Mutating a minibinder against a Paenibacillus DUF3221 protein

The starting design was a 68-residue minibinder with one short strand and three helices, set against a DUF3221 domain-containing protein from Paenibacillus. Every structure and binding outcome here came from computation, not experiment.

Target sequence: MSKIMMWLFVLLAWIAGPPSPDRAAEERWDVKEGYVVAKEDGRVLAVRDKVPDRHTPLNRILEEAMPNAIWLTVSPADYHAVEIRDHIGISIPNGAINQSYPAQAAADVKKLNSP

Starting binder: QNYIYKFDPEGFKQYKGPSNKEFIEEFEIVYPILEEELKKRGYSEQEISFRLKDIYFIGLKLYKKENQ

Structure prediction before any mutation:
Amino acid sequence: MSKIMMWLFVLLAWIAGPPSPDRAAEERWDVKEGYVVAKEDGRVLAVRDKVPDRHTPLNRILEEAMPNAIWLTVSPADYHAVEIRDHIGISIPNGAINQSYPAQAAADVKKLNSP
Amino acid sequence: QNYIYKFDPEGFKQYKGPSNKEFIEEFEIVYPILEEELKKRGYSEQEISFRLKDIYFIGLKLYKKENQ
Repeated sequence: MSKIMMWLFVLLAWIAGPPSPDRAAEERWDVKEGYVVAKEDGRVLAVRDKVPDRHTPLNRILEEAMPNAIWLTVSPADYHAVEIRDHIGISIPNGAINQSYPAQAAADVKKLNSP
Repeated sequence: QNYIYKFDPEGFKQYKGPSNKEFIEEFEIVYPILEEELKKRGYSEQEISFRLKDIYFIGLKLYKKENQ
């Protein structure tokens, strides 16, 4: 990456100014529901919006879902109760989310019936 | 939102998305400087976590455009 892009990083953070806390909070994914896109070793990866093409590779799914993807560490029962492409309800009992991409949290999940 | 968000720089290193290794290396240099400046300005840990994540995505978009 060029030195110019690093300075654009810094300038964009300061020039854009602080987002309105109320409006920013309303626009963010509430992480109450999502769609399963991957499962790995006791973790379930969820995104905010349904992926319309089931053949989309995971790396493209994650790129298109930015910033709205989260790895959920779940109980074995919850892990086995949900499948890729399921619409799921999400509960984060300790209320704590690690800000990475994807984000990370310990959660309870359940399969939702289709609307 | 009632969640507590904490910035997790190690989690960004594990992202295996589009080829962005060079960008991640630059972000590793930049984010501690920005984090410290935001702390000095009195931003909360939660506000800092969202700002650093926003900066990551803005920078990634710019990196991809410049390397087209």

The binder's strand paired with a target strand, Ile4, Lys6 and Asp8 making backbone hydrogen bonds along target Gly95, Ile97 and Gln99. Binder Tyr3 and Tyr5 covered target Ile97, while binder Phe12, Tyr15 and Phe57 gathered around target Tyr101. From the binder's third helix, Phe50 lay against target Arg28, Leu60 met target Met66, and Lys64 formed a salt bridge with target Glu63. This design was the first lead.

1. With lysine 6 to histidine and lysine 53 to serine, the variant likely ranked above the starting design as a binder. His6 kept the strand pairing, which used only backbone atoms. Lys53 had hydrogen-bonded to target Gln99 and Ser100, whereas Ser53 only grazed Gln99, but binder Asp54 gained a salt bridge to target Arg28. Removing a long, positive side chain may have favored that pairing. Both mutations were carried forward.

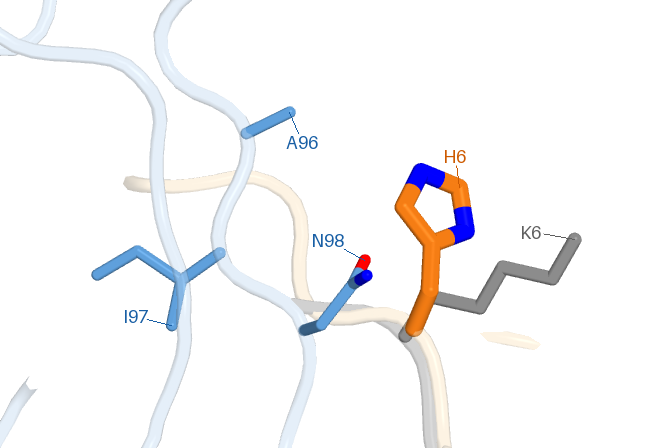
Lysine 6 to histidine, with the old side chain gray, the new one orange, and target Ala96, Ile97 and Asn98 blue. Throughout, dashed lines are the polar contacts of just the one model drawn; the description keeps to bonds found in a majority of the models.

2. The phenylalanine 7 to tyrosine and leucine 60 to phenylalanine variant was predicted to bind worse than the current lead. Phe7 had only brushed target Gln99, and Leu60 had rested on target Met66. The variant could not be placed reliably, so crowding by the larger ring at 60 remained a guess.

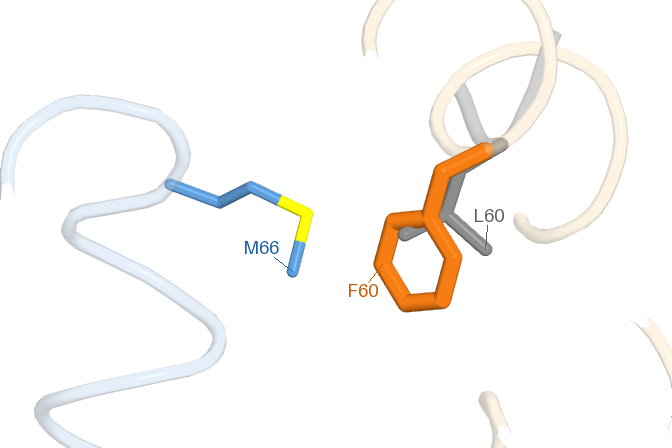
Leucine 60 to phenylalanine, beside target Met66.

3. With isoleucine 4 to leucine and tyrosine 15 to aspartate in place, the modelled binder engaged the target less well than the current lead did. Leu4 preserved the backbone pairing. Tyr15 had packed against target Leu62, Glu63, Met66 and Tyr101, and Asp15 held none of them. A short acid was probably a poor match for a largely nonpolar patch bordered by glutamate.

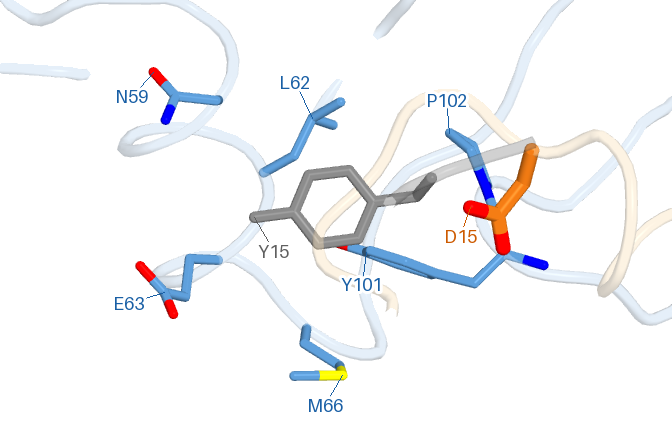
Tyrosine 15 to aspartate, with target Leu62, Glu63, Met66 and Tyr101.

4. This round tried glutamine 14 to tryptophan and tyrosine 63 to tryptophan, and the prediction was reduced binding. Gln14 had touched target Pro102 and hydrogen-bonded to its backbone, while Trp14 found no lasting partner. Trp63 lay on target Lys3 and Met6 as the tyrosine had, so the larger rings added no new partners.

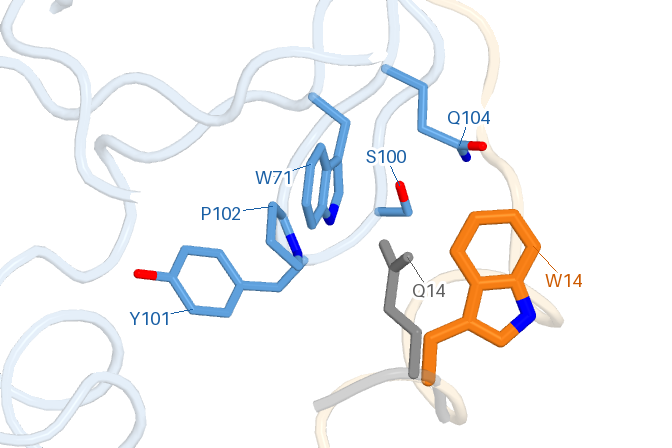
Glutamine 14 to tryptophan, near target Trp71, Tyr101 and Pro102.

5. Glutamine 14 to asparagine with phenylalanine 50 to asparagine was expected to leave the binder about as able to bind. The shorter Asn14 lost target Pro102, while position 50 traded packing on target Arg28 for a hydrogen bond to target Gln99. Loss and gain may have cancelled, and the lead stayed unchanged.

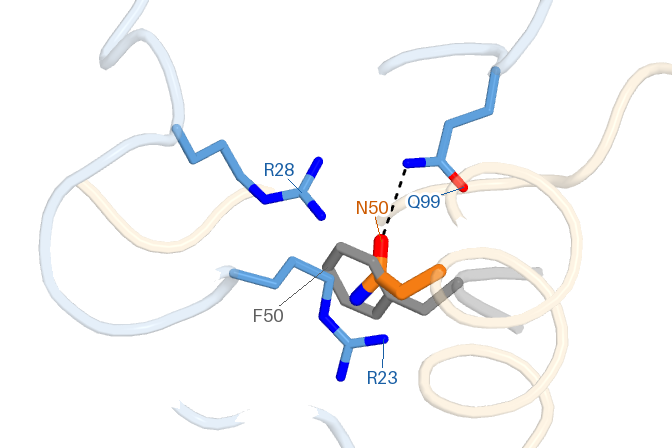
Phenylalanine 50 to asparagine, with target Arg23, Arg28 and Gln99.

6. For glutamate 22 to alanine and phenylalanine 23 to glutamate, computed binding worsened greatly. Glu22 had scarcely reached target Lys3, but Phe23 had packed against target Trp7. No dependable pose emerged. Replacing an aromatic ring with a charge plausibly cost nonpolar packing, either on the target or within the binder.

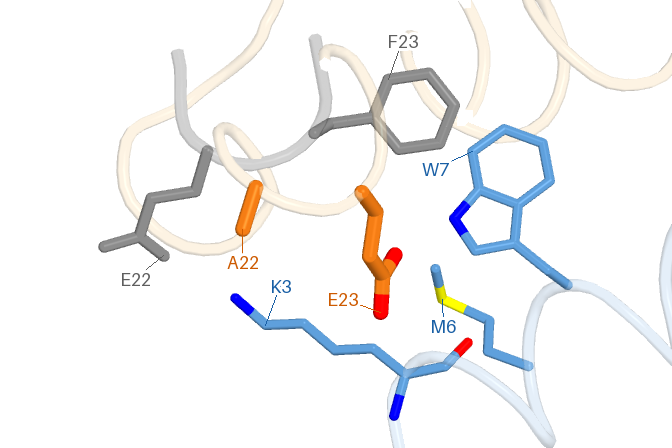
Phenylalanine 23 to glutamate and glutamate 22 to alanine, overlaid on the earlier pose beside target Lys3, Met6 and Trp7.

7. With serine 19 to glutamate and valine 30 to isoleucine, predicted binding ranked alongside that of the current lead. Glu19 lost the serine's hydrogen bond to target Glu63, and binder Tyr15 lost its bond to the same residue. Ile30 sat on target Trp7 as valine had. Those hydrogen bonds seemed dispensable here, but neither mutation was kept.

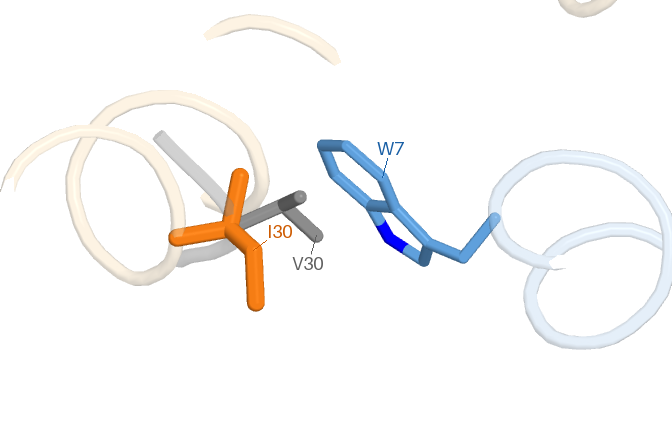
Valine 30 to isoleucine, beside target Trp7.

8. The glycine 59 to aspartate and lysine 64 to leucine variant bound about as well as the current lead, by prediction. Position 59 stayed off the target. Leu64 replaced the salt bridge to target Glu63 with simple packing, suggesting that this charge pair was not essential. The lead was retained.

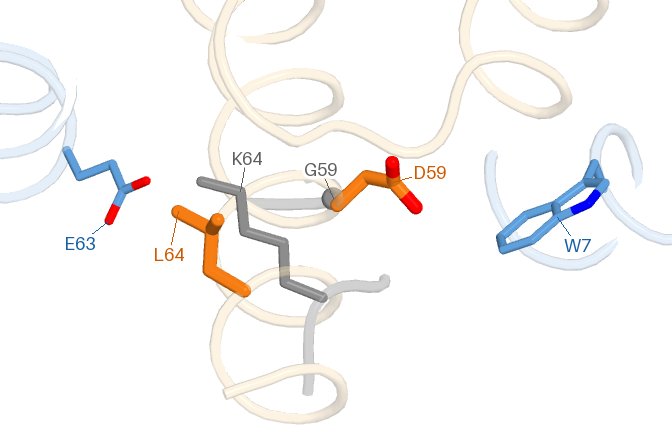
Lysine 64 to leucine and glycine 59 to aspartate, with the old binder overlaid on the new pose near target Trp7 and Glu63.

9. With glutamate 25 to lysine and phenylalanine 50 to leucine in place, modelled engagement of the target was far better. Position 25 made no stable contact in either form, and Leu50 only skimmed target Arg28, where the ring had packed. Binder Gly11 gained a backbone hydrogen bond with target Tyr101. The contacts did not readily explain so large a gain, and both mutations entered the lead.

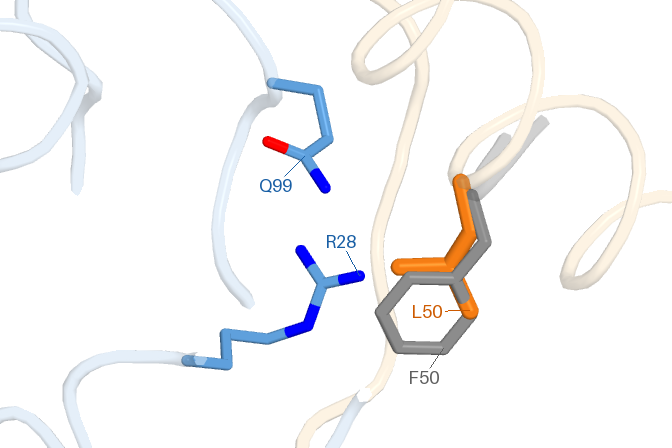
Phenylalanine 50 to leucine, with target Arg28 and Gln99.

10. This round tried aspartate 8 to phenylalanine and glutamate 26 to aspartate, and the prediction was sharply reduced binding. Asp8 had ended the strand pairing and hydrogen-bonded to target Gln104, while Glu26 had leaned on target Lys3. The new pose was uncertain, but a phenyl ring could not have reproduced aspartate's side-chain hydrogen bonding.

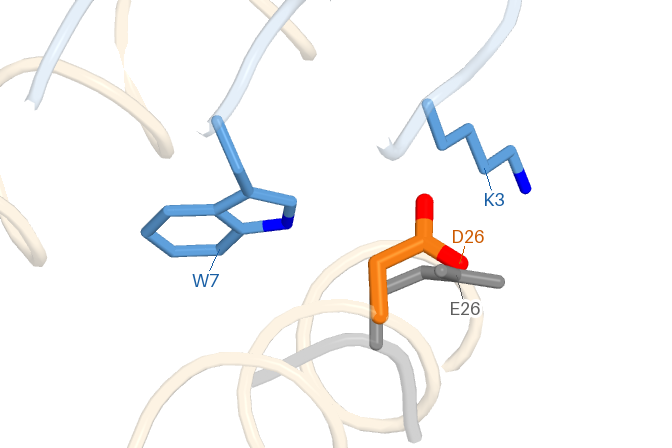
Glutamate 26 to aspartate, overlaid on the earlier pose beside target Lys3 and Trp7.

11. Glutamate 26 to glycine with valine 30 to isoleucine was expected to leave the binder less able to bind. Gly26 lost target Lys3, although Ile30 spread from target Trp7 onto Leu8 and Leu11. Since Ile30 had been tolerated in round 7, suspicion fell on glycine, which tends to loosen helices.

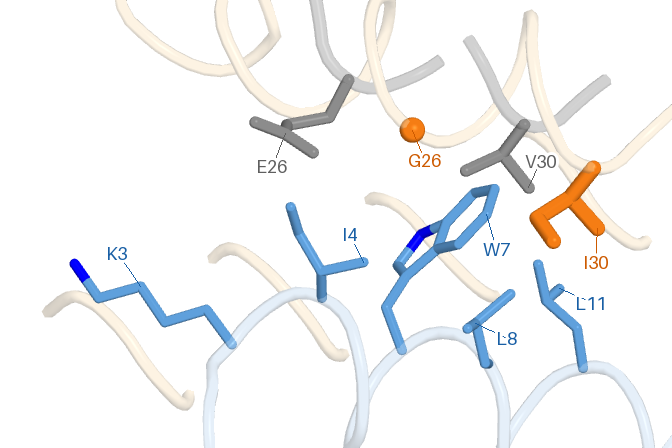
Valine 30 to isoleucine and glutamate 26 to glycine, with target Lys3, Trp7, Leu8 and Leu11.

12. For glutamate 26 to tyrosine and leucine 34 to glycine, computed binding held about level. Tyr26 exchanged target Lys3 for Ile4 and Met5, while Gly34 gave up the leucine's packing on target Leu11. One nonpolar contact may have paid for the other. Neither mutation was adopted.

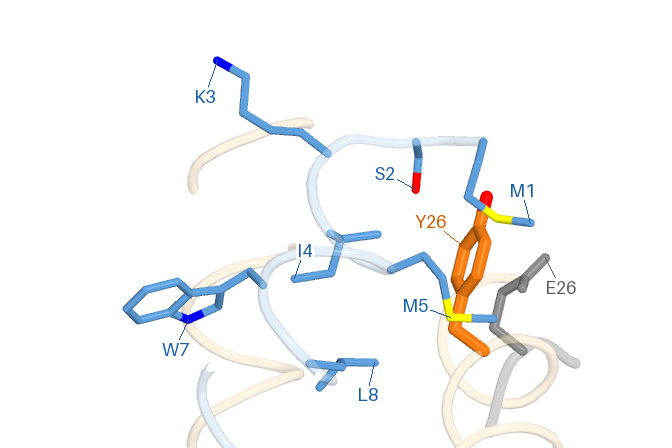
Glutamate 26 to tyrosine, near target Lys3, Ile4, Met5 and Trp7.

13. With asparagine 20 to leucine and serine 53 to glutamine, predicted binding ranked far below that of the current lead. Leu20 settled on target Met66, which asparagine had only grazed. In this lead Ser53 hydrogen-bonded to target Gln99, whereas Gln53 bonded to target Arg28. Binder Gly11 and Gln14 lost their hold on target Tyr101. As round 1 hinted, a long side chain at 53 may have fitted poorly.

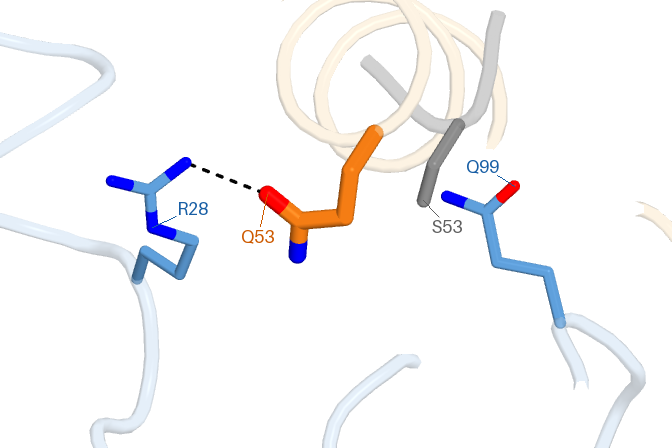
Serine 53 to glutamine, with target Arg28 and Gln99.

14. The valine 30 to leucine and aspartate 54 to leucine variant was predicted to bind far worse. Val30 had touched target Trp7, and Asp54 had packed on target Trp14 while pairing with target Arg28. Neither leucine kept a steady contact, and binder Lys64 lost its salt bridge too. Round 8 had tolerated losing both bridges, so charge pairing was probably not the whole explanation.

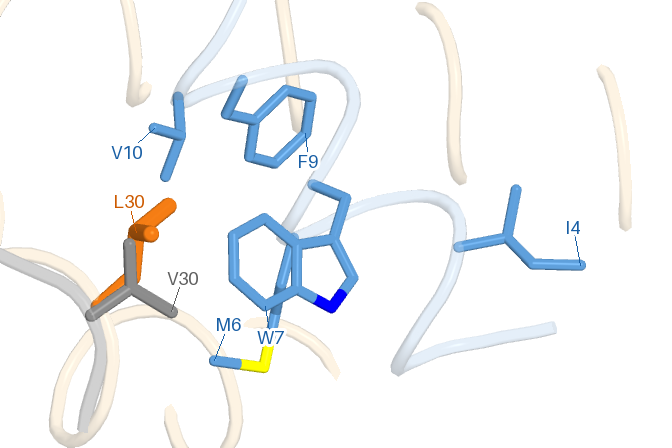
Valine 30 to leucine, near target Met6, Trp7, Phe9 and Val10.

15. With glutamate 26 to aspartate and aspartate 54 to proline in place, modelled engagement was far worse. No trustworthy pose showed what became of their contacts with target Lys3, Trp14 and Arg28. Proline lacks a backbone amide hydrogen and may have distorted the third helix, although Asp26 had also featured in the steep drop of round 10.

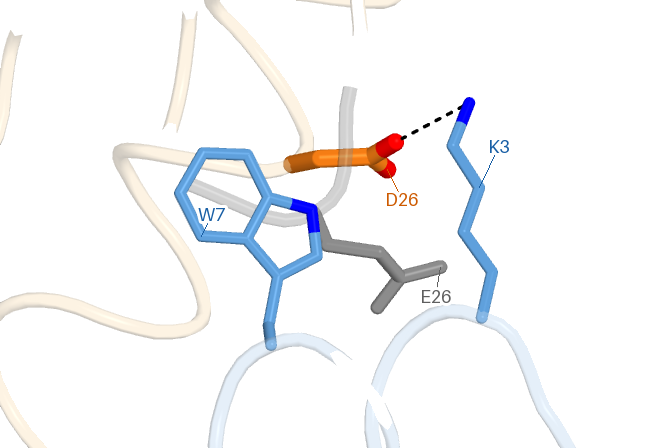
Glutamate 26 to aspartate, superimposed on the earlier pose with target Lys3 and Trp7.

16. This round tried tyrosine 15 to leucine and leucine 62 to phenylalanine, and the prediction was much weaker binding. Leu15 lost the tyrosine's whole site, including target Glu63, Met66 and Tyr101. Binder position 62 lost only glancing contacts with target Met6 and Val10. Together with round 3, this suggested that position 15 needed the ring's reach, and that hydrophobicity alone was insufficient.

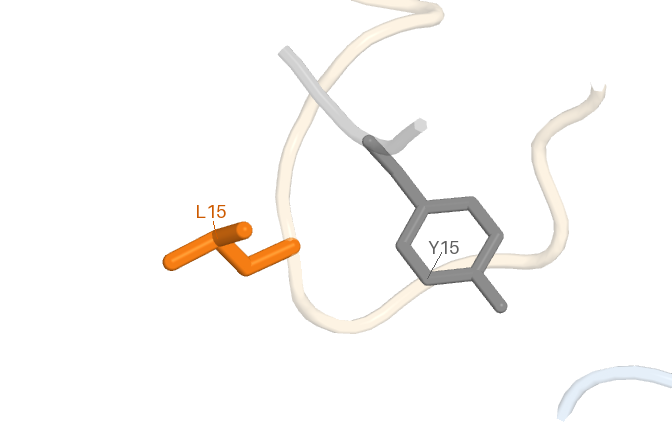
Tyrosine 15 to leucine, with the old binder overlaid on the new pose and no target residue near enough to draw.

17. Tyrosine 5 to glutamine with aspartate 8 to alanine was expected to leave the binder far less able to bind. Tyr5 had covered target Ile97 and Gln99, and Asp8 had bonded to target Gln99 and Gln104. The variant had no reliable placement. Stripping side-chain support from the paired strand was a plausible cause, though neither mutation was tested alone.

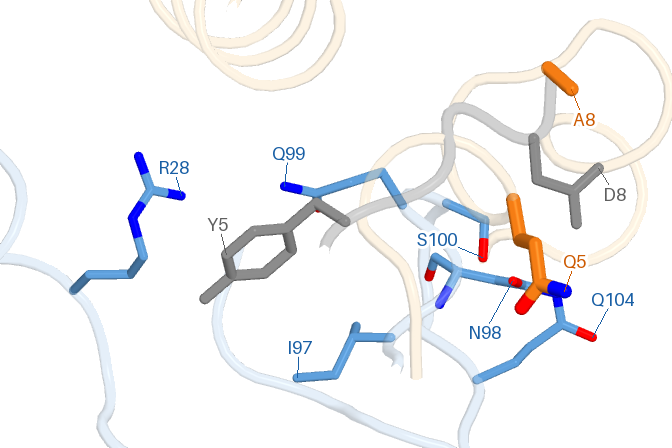
Tyrosine 5 to glutamine and aspartate 8 to alanine, overlaid on the earlier pose with target Ile97, Asn98, Gln99 and Gln104.

18. For isoleucine 24 to tyrosine and glutamate 26 to leucine, computed binding improved. Position 24 remained off the target, and Leu26 left target Lys3 to brush Met6. Binder Asp8 gained packing on target Ser100, and binder Pro18 on target Glu63, while binder Gly11 lost its backbone bond. These shifts offered no clear explanation. Both mutations were kept.

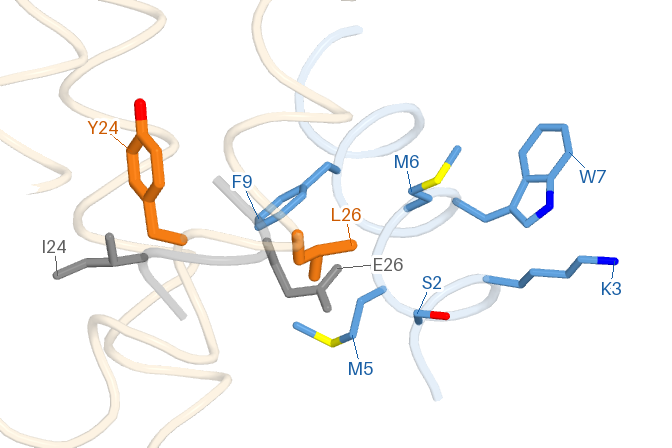
Glutamate 26 to leucine and isoleucine 24 to tyrosine, near target Lys3, Met5, Met6 and Trp7.

The round 18 design, carrying His6, Tyr24, Lys25, Leu26, Leu50 and Ser53, was the best overall. It was predicted to bind far better than the start, with a confidently modelled interface.

Final binder: QNYIYHFDPEGFKQYKGPSNKEFYKLFEIVYPILEEELKKRGYSEQEISLRLSDIYFIGLKLYKKENQ

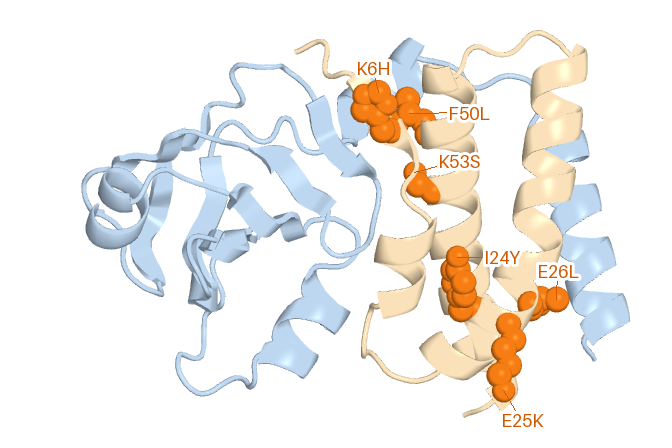
The final complex, with the target pale blue, the binder pale orange and the side chains changed from the start as orange spheres.

The predictions favored a binder that paired its backbone with target Gly95 to Gln99, supported by aromatic rings at binder positions 3 and 5 and an aspartate at 8 reaching target Gln104. They also favored keeping binder Phe12, Tyr15 and Phe57 around target Tyr101, with binder Leu60 on target Met66, although positions 3, 12 and 57 were never varied. Facing target Arg28 and Gln99, the preferred binder had leucine at 50, a small serine at 53 and aspartate at 54.

Because mutations came in pairs, each preference remained an inference. The changes to avoid, on these predictions, were removing the binder's rings at 5, 15 or 23, replacing its aspartates at 8 or 54, lengthening residue 53, and putting poor helix formers such as glycine or aspartate at 26.